# Minibinder mutations against a cupin domain

The target is Cupin type-2 domain-containing protein.

Target sequence: MILVETIPMATNLSKQNIYEKASQFSAHWTPKIIGELNGQHVKLAKLFGEFGWHSHQDEDELFLVLKGQVIIQLRNNQNGDIVLNEGDMFIIPRGVEHNPKADNGECTVLLFEPASTINTGDQRNDKTKLELERI

Starting binder sequence: QTAAELEATASYYYAMAAAGGPDADLYARLYQEYMDKYNEQAEKDERARRESGQDRSQGRRQQ

Structure prediction before any mutation:
């Protein structure tokens, strides 16, 4: 038997303001799902401090900075860390070990990644969020 | 302790850890502790705002 998932986007024909959505939560390192398309989630997250080294074997991950700055440390990147300021975008390829840091205050990011993505990737620890709130 | 106070404390300890003095490891642990407290309080505050503020605008639609 092959089950077909329902398409949640078919029930949401209204625009969203990403800054208004970001204002609905304050917790750090706790992504919220704001949309879903083509098997991928659109998420918002607030970042402060350091997350921890991890990788995603099967998922690429897009970061888009809406406010503040995040520094993405990449394992074995000869050109150093990737610094993302407001409006900057970067796609972390699958398999690449990375460590996001928000050293200069809170950073608000939009994330775009497959629904299968677990935030701590190959790690399981107190920061692991297996289920995310939809807002 | 308010979420704002917890966040300020976590931010202070993060900055102290980044400064790299002899107590940097202690400050990093304190940063993590207060970030956890902040997240817990922030989620409590979010729930409270939804229950009190959203109830006035929320309607239950059956048809």
């Amino acid at each position: 038997m092959i089950l077909v998932e329902t398409i949640p986007m078919a029930t949401n024909l209204s625009k969203q303001n990403i800054y208004e959505k970001a204002s609905q939560f304050s917790a750090h390192w706790t992504p919220k799902i704001i949309g879903e398309l083509n098997g991928q989630h659109v998420k918002l997250a607030k970042l402060f401090g350091e997350f921890g080294w991890h990788s995603h074997q099967d998922e690429d991950e897009l970061f888009l900075v809406l406010k503040g700055q995040v520094i993405i440390q990449l394992r074995n990147n000869q050109n150093g860390d990737i610094v993302l300021n407001e409006g900057d975008m970067f796609i972390i390829p699958r398999g690449v070990e990375h460590n996001p840091k928000a050293d200069n205050g809170e950073c608000t990011v939009l994330l775009f990644e497959p629904a299968s993505t677990i935030n701590t990737g190959d790690q399981r620890n107190d920061k692991t969020k297996l289920e995310l709130e939809r807002i | 302790q308010t979420a704002a106070e917890l966040e300020a404390t976590a931010s202070y300890y993060y900055a102290m850890a980044a400064a790299g003095g002899p107590d940097a490891d202690l400050y990093a642990r304190l940063y993590q502790e207060y970030m956890d407290k902040y997240n817990e309080q922030a989620e409590k505050d979010e729930r409270a705002r939804r229950e009190s503020g959203q109830d006035r605008s929320q309607g239950r639609r059956q048809q």

All structures and binding effects here are computational predictions, not measurements.

## Where the two helices meet the target's loops

Problem: Is complex formation favoured or disfavoured by the binder mutation Y14K?

Solution: Strongly disfavoured, the prediction says. Y14, on the binder's first helix, lies against target G49 and D103 and hydrogen bonds to D103. With lysine, no reliable bound arrangement emerges. Although lysine could pair with aspartate, charge apparently cannot replace the ring and its hydroxyl. The starting design remains the current lead.

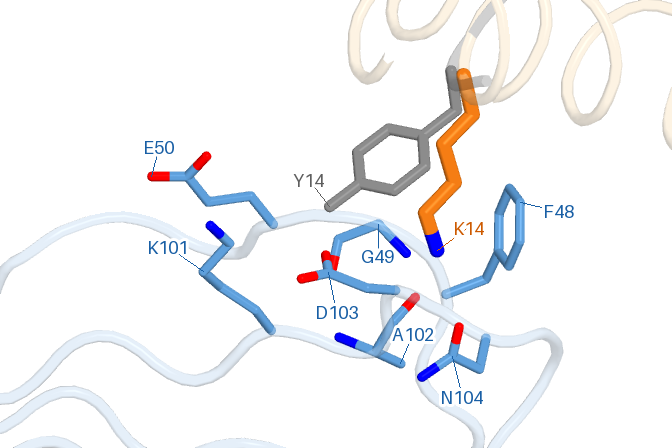
Y14K laid onto the earlier pose near target G49 and D103, with the old side chain grey, the new one orange and target residues blue. Only one of the repeated predictions is pictured each time, with dashes for its possible hydrogen bonds; only those that persist from model to model count as bonds in the text.

Problem: Classify the effect of Y38S on affinity: enhancing, neutral or detrimental?

Solution: Detrimental to predicted affinity, so it is dropped. Y38, on the second helix, covers target S26 and H28 and hydrogen bonds to the S26 backbone. The serine design cannot be placed with confidence. Serine keeps a hydroxyl but is probably too short to reach that backbone.

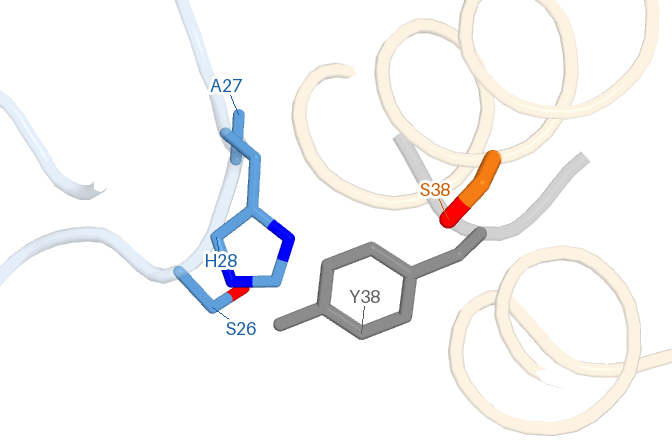
Y38S beside target S26, A27 and H28.

Problem: If the binder carried E43Y, would its binding get stronger?

Solution: No, it is predicted to weaken sharply, and E43 stays. This second-helix glutamate only grazes target A27 and T30, and the tyrosine design has no dependable pose. Such faint contacts do not explain so large a loss.

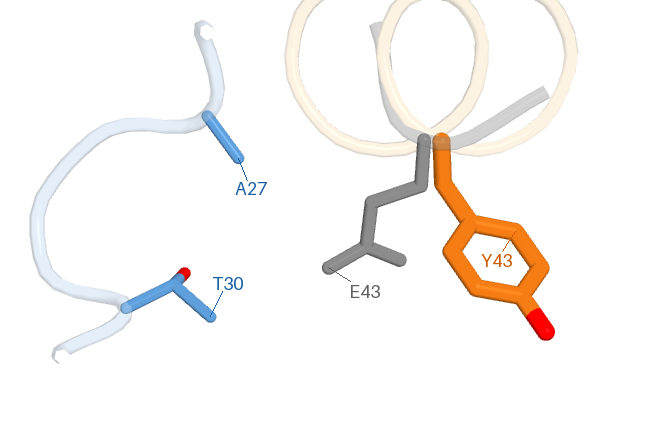
E43Y laid onto the earlier pose, near target A27 and T30.

## The periphery

Problem: What is the effect of T2S on binding?

Solution: Neutral, as computed. Neither threonine nor serine in this binder loop keeps contact with the target, so removing a methyl group leaves the interface much as it was. The current lead retains T2.

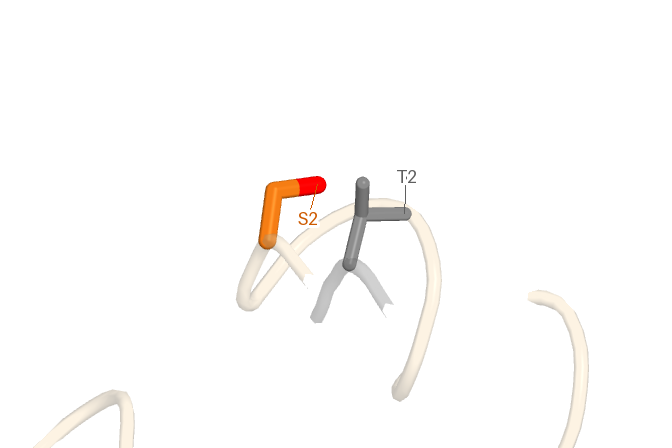
T2S, with no target residue close enough to draw.

Problem: Does Q32T make the binder stick better?

Solution: No, predicted binding stays roughly where it was, and Q32 is kept. Both polar side chains merely brush target K127 from the second helix, which suggests that neither contributes much.

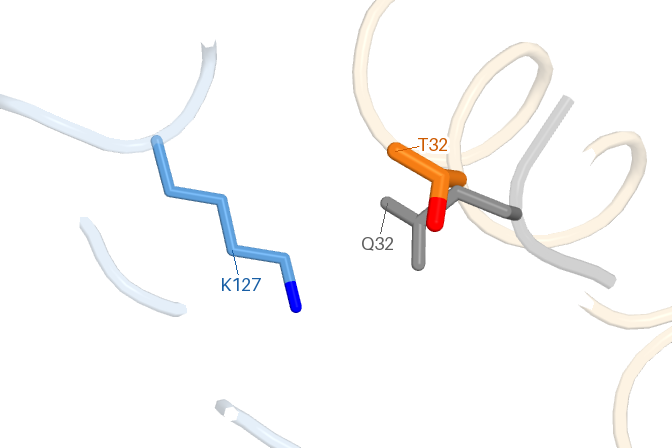
Q32T near target K127.

## Around target D103

Problem: Does Y14L bring stronger binding than that of the current lead?

Solution: No, modelled binding weakens greatly, and the mutation is set aside. The leucine design finds no convincing position on the target. Leucine is hydrophobic, but it lacks both the flat face that likely suits target G49 and the hydroxyl that bonds to target D103.

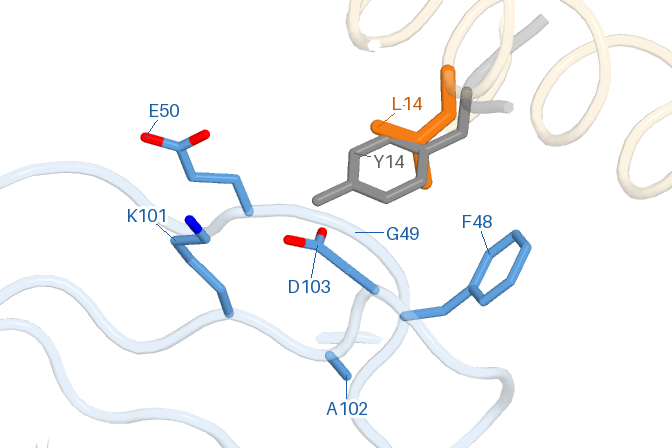
Y14L among target F48, G49 and D103.

Problem: Is complex formation favoured or disfavoured by A18R?

Solution: Favoured in the prediction, and this design becomes the current lead. Binder A18, a helical turn beyond Y14, has no lasting contact with the target. Arginine reaches target D103, rests against it and forms a salt bridge. Its length and positive charge plausibly account for the gain.

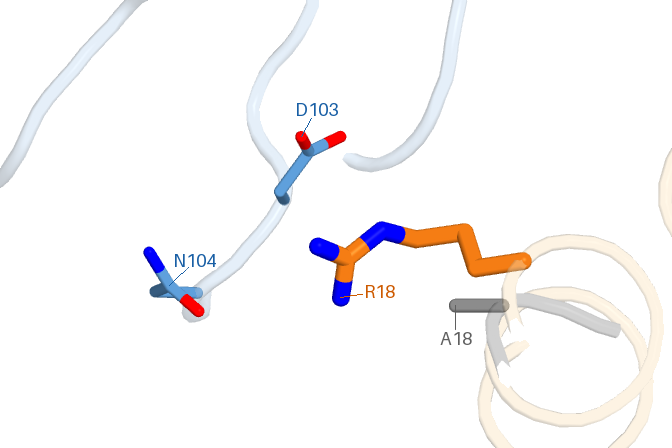
A18R beside target D103 and N104.

Problem: Classify R18D together with A42R: enhancing, neutral or detrimental?

Solution: Severely detrimental to computed affinity, so neither is kept. In the current lead, R18 pairs with target D103, while A42 on the second helix sits against target S26 and A27. How the double mutant would bind is uncertain. Aspartate may repel D103, and arginine may crowd the S26 loop, but their effects cannot be separated.

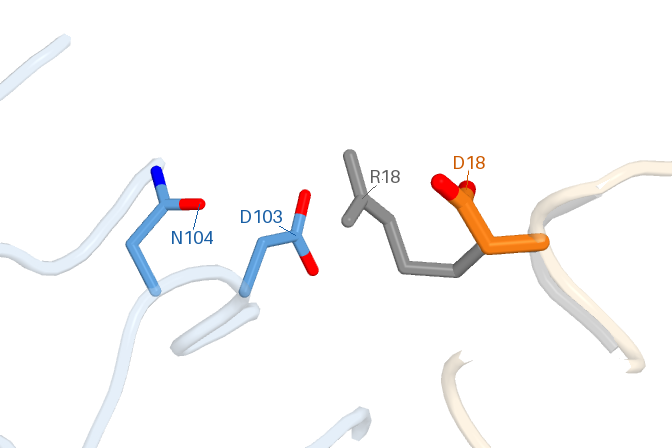
R18D laid onto the earlier pose, near target D103 and N104.

## Around target H28, F48 and G49

Problem: If the binder carried E7F, would its binding get stronger?

Solution: Yes, it is expected to, and E7F joins A18R in the current lead. On the first helix, E7 touches target H28 but puts a negative charge near target E106. Phenylalanine keeps the H28 contact and adds one with target F48. The benefit may come from aromatic packing, relief of repulsion, or both.

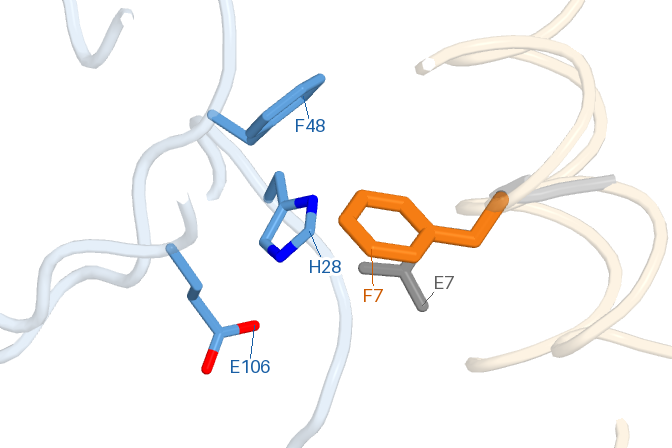
E7F with target H28, F48 and E106.

Problem: What is the effect of Y14S on binding?

Solution: Negative, by a wide predicted margin, so Y14 stays. In the current lead it spans target F48, G49, E50 and D103, still hydrogen bonding to D103. Serine leaves the binding mode unresolved, probably because it can neither cover that surface nor carry its hydroxyl as far.

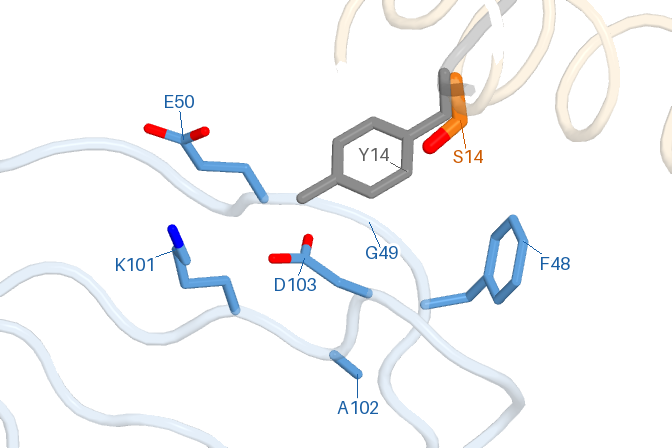
Y14S facing target F48, G49, E50 and D103.

Problem: Do S11I and Y14L together make the binder stick better?

Solution: No, they make predicted binding much worse, and both are discarded. S11 nestles against target F48, one turn from binder Y14, and replacing both gives no trustworthy pose. Y14L was already damaging alone in the starting design, so it could explain the loss. Isoleucine's own effect remains unknown.

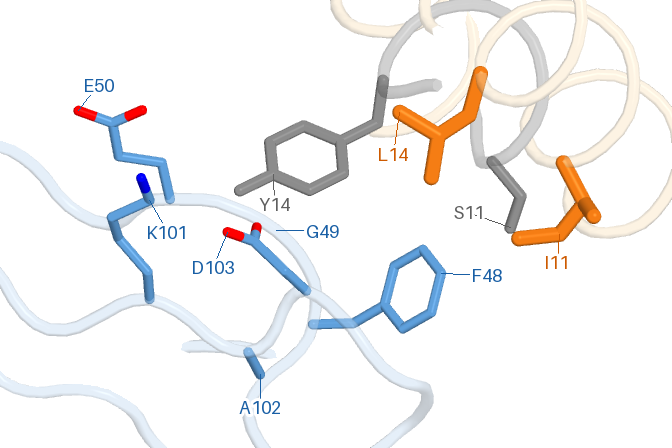
S11I and Y14L near target F48, G49 and D103.

Problem: Does M35Y bring stronger binding than that of the current lead?

Solution: No, computed binding falls steeply, and the mutation is rejected. M35, on the second helix, contacts target H28 and F48. Tyrosine keeps those contacts, also touches target W29, and hydrogen bonds to H28, W29 and the F48 backbone.

Elsewhere, however, binder S11 parts from target F48, binder Y14 parts from target E50, and binder Y31 loses a hydrogen bond to target W29. The bulky, rigid ring seems to make its own contacts at the expense of the surrounding fit.

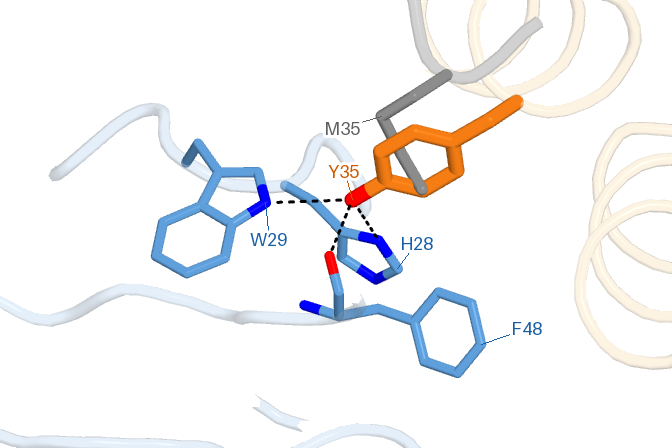
M35Y among target H28, W29 and F48.

Problem: Is complex formation favoured or disfavoured by Y14Q?

Solution: Heavily disfavoured in the model, leaving the current lead unchanged. Glutamine could in principle donate a hydrogen bond to target D103, yet no well-defined complex results. As with lysine, leucine and serine, the likely shortfall is the aromatic surface that tyrosine lays across target F48, G49 and E50.

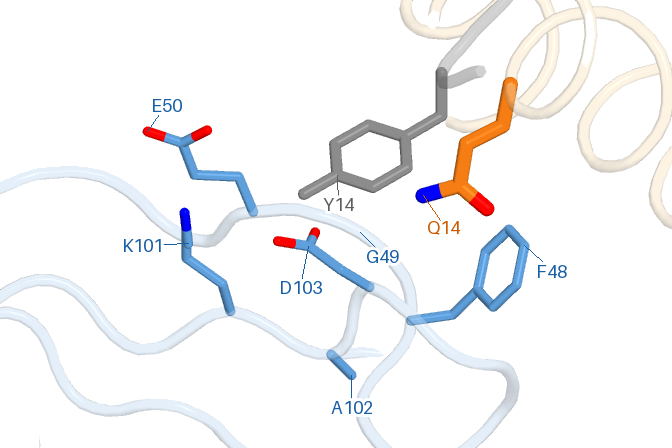
Y14Q beside target F48, G49, E50 and D103.

Problem: Classify A10G combined with M35L: enhancing, neutral or detrimental?

Solution: Enhancing for predicted affinity, and both enter the current lead. Position 10, on the first helix, makes no persistent target contact as alanine or glycine. At position 35, leucine retains target H28 and trades F48 for W29. A compact hydrophobic side chain may fit better there, but neither mutation is tested alone, so an indirect contribution from glycine remains possible.

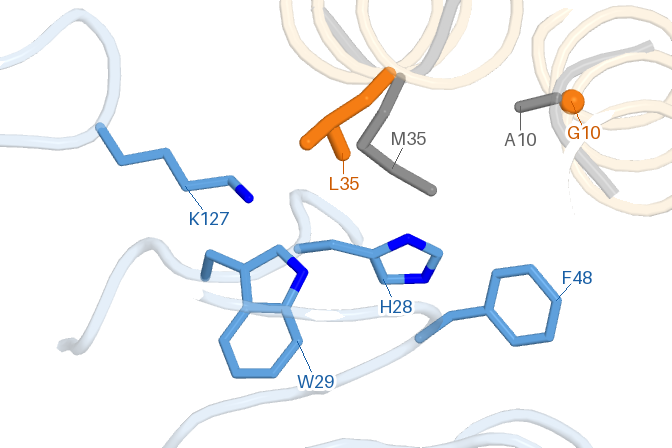
A10G and M35L, with target H28, W29, F48 and K127.

## Target E50 and the length of the second helix

Problem: If the binder carried A28F, would its binding get stronger?

Solution: Yes, predicted binding strengthens, and the current lead takes up A28F. Alanine at this second-helix position does not steadily engage the target, whereas phenylalanine leans on target E50. Binder Y31 also gains a hydrogen bond to the E50 backbone. The ring may cover the glutamate's nonpolar portion and help settle that loop against the binder.

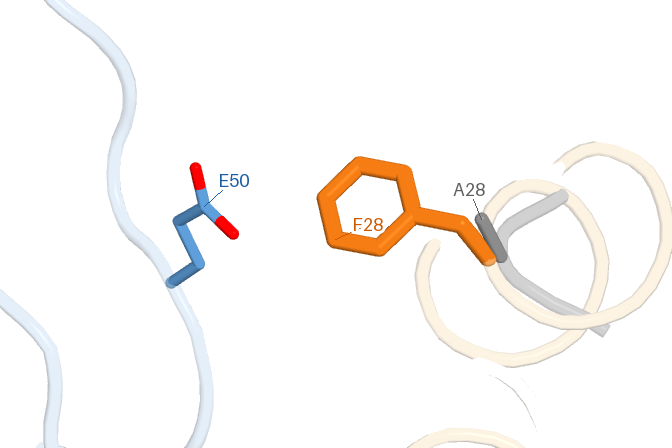
A28F beside target E50.

Problem: How does D45E affect binding?

Solution: Neutral, according to the prediction, so D45 remains. Neither acidic side chain holds a target contact from this spot on the second helix. Nearby, binder E46 gains a hydrogen bond to target S26 while binder A42 loses touch with it, changes that may offset each other.

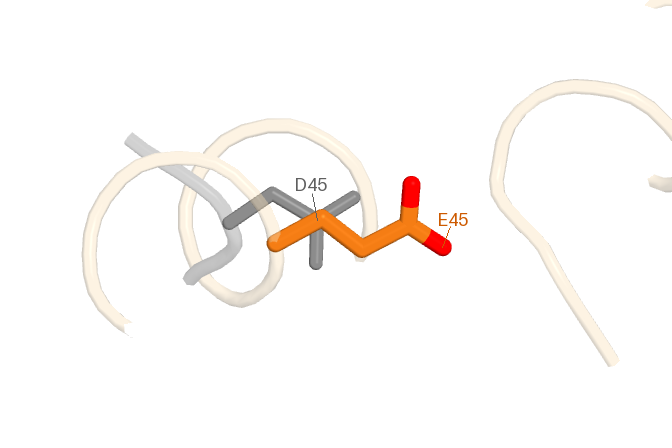
D45E, with no target residue near enough to show.

Problem: Do Y14L and R56Q together make the binder stick better?

Solution: No, modelled binding is far worse, and neither is adopted. R56, far along the second helix, has no regular target partner, while Y14 contacts target F48, G49, E50 and D103. The double mutant's placement is doubtful. Y14L is the likelier cause given its effect alone, though R56Q is not tested separately.

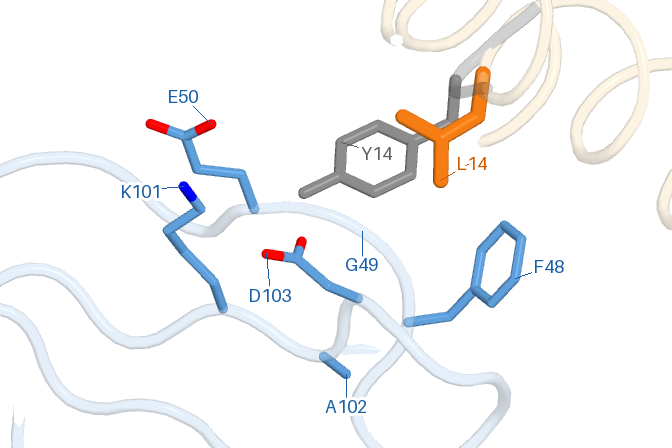
Y14L near target F48, G49, E50 and D103.

Problem: Does L35Q bring stronger binding than that of the current lead?

Solution: No, predicted binding about matches it, and L35 stays. Leucine's packing against target H28 and W29 gives way to hydrogen bonds from glutamine to the target's F48 backbone and K127. The polar contacts appear to compensate for the lost packing. Taken with M35Y, this suggests the site tolerates polarity more readily than bulk.

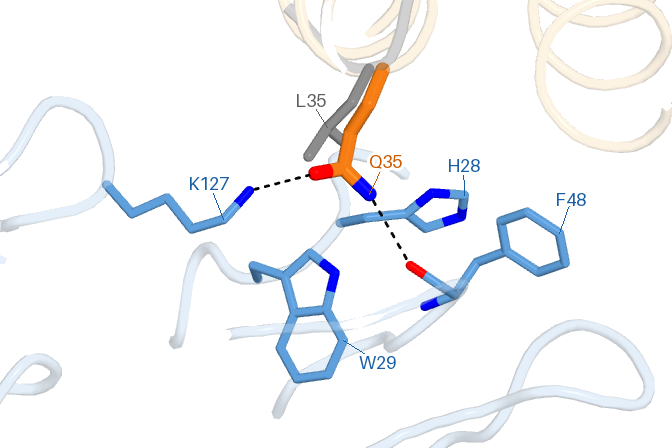
L35Q among target H28, W29, F48 and K127.

## The interface as a whole

The best design carries E7F, A10G, A18R, A28F and M35L, and is predicted to bind far better than the starting design.

Its sequence: QTAAELFATGSYYYAMARAGGPDADLYFRLYQEYLDKYNEQAEKDERARRESGQDRSQGRRQQ

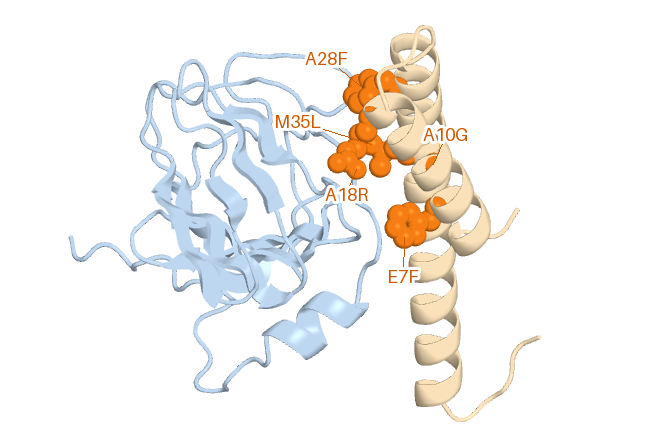
The whole final complex, with the target pale blue, the binder pale orange and side chains that differ from the start as orange spheres.

On the first helix, the predictions favour tyrosine at position 14, covering target F48 to E50 and hydrogen bonding to D103. No other aromatic residue is tested there, so the shares of ring and hydroxyl remain open. They also favour phenylalanine at 7, against target H28 and F48, and a long, positive arginine at 18 to pair with D103.

On the second helix, they favour phenylalanine at 28 against target E50, a medium-sized leucine or glutamine at 35, and tyrosine at 38 to reach the target's S26 backbone. Binder Y31 and N39 supply further hydrogen bonds to the target backbone, although neither is varied.

The predictions argue against lysine, leucine, serine or glutamine at 14, serine at 38, tyrosine at 35 or 43, and R18D combined with A42R. Overall, they favour keeping the existing tyrosine contacts and adding aromatic packing or complementary charge where it does not displace neighbouring interactions.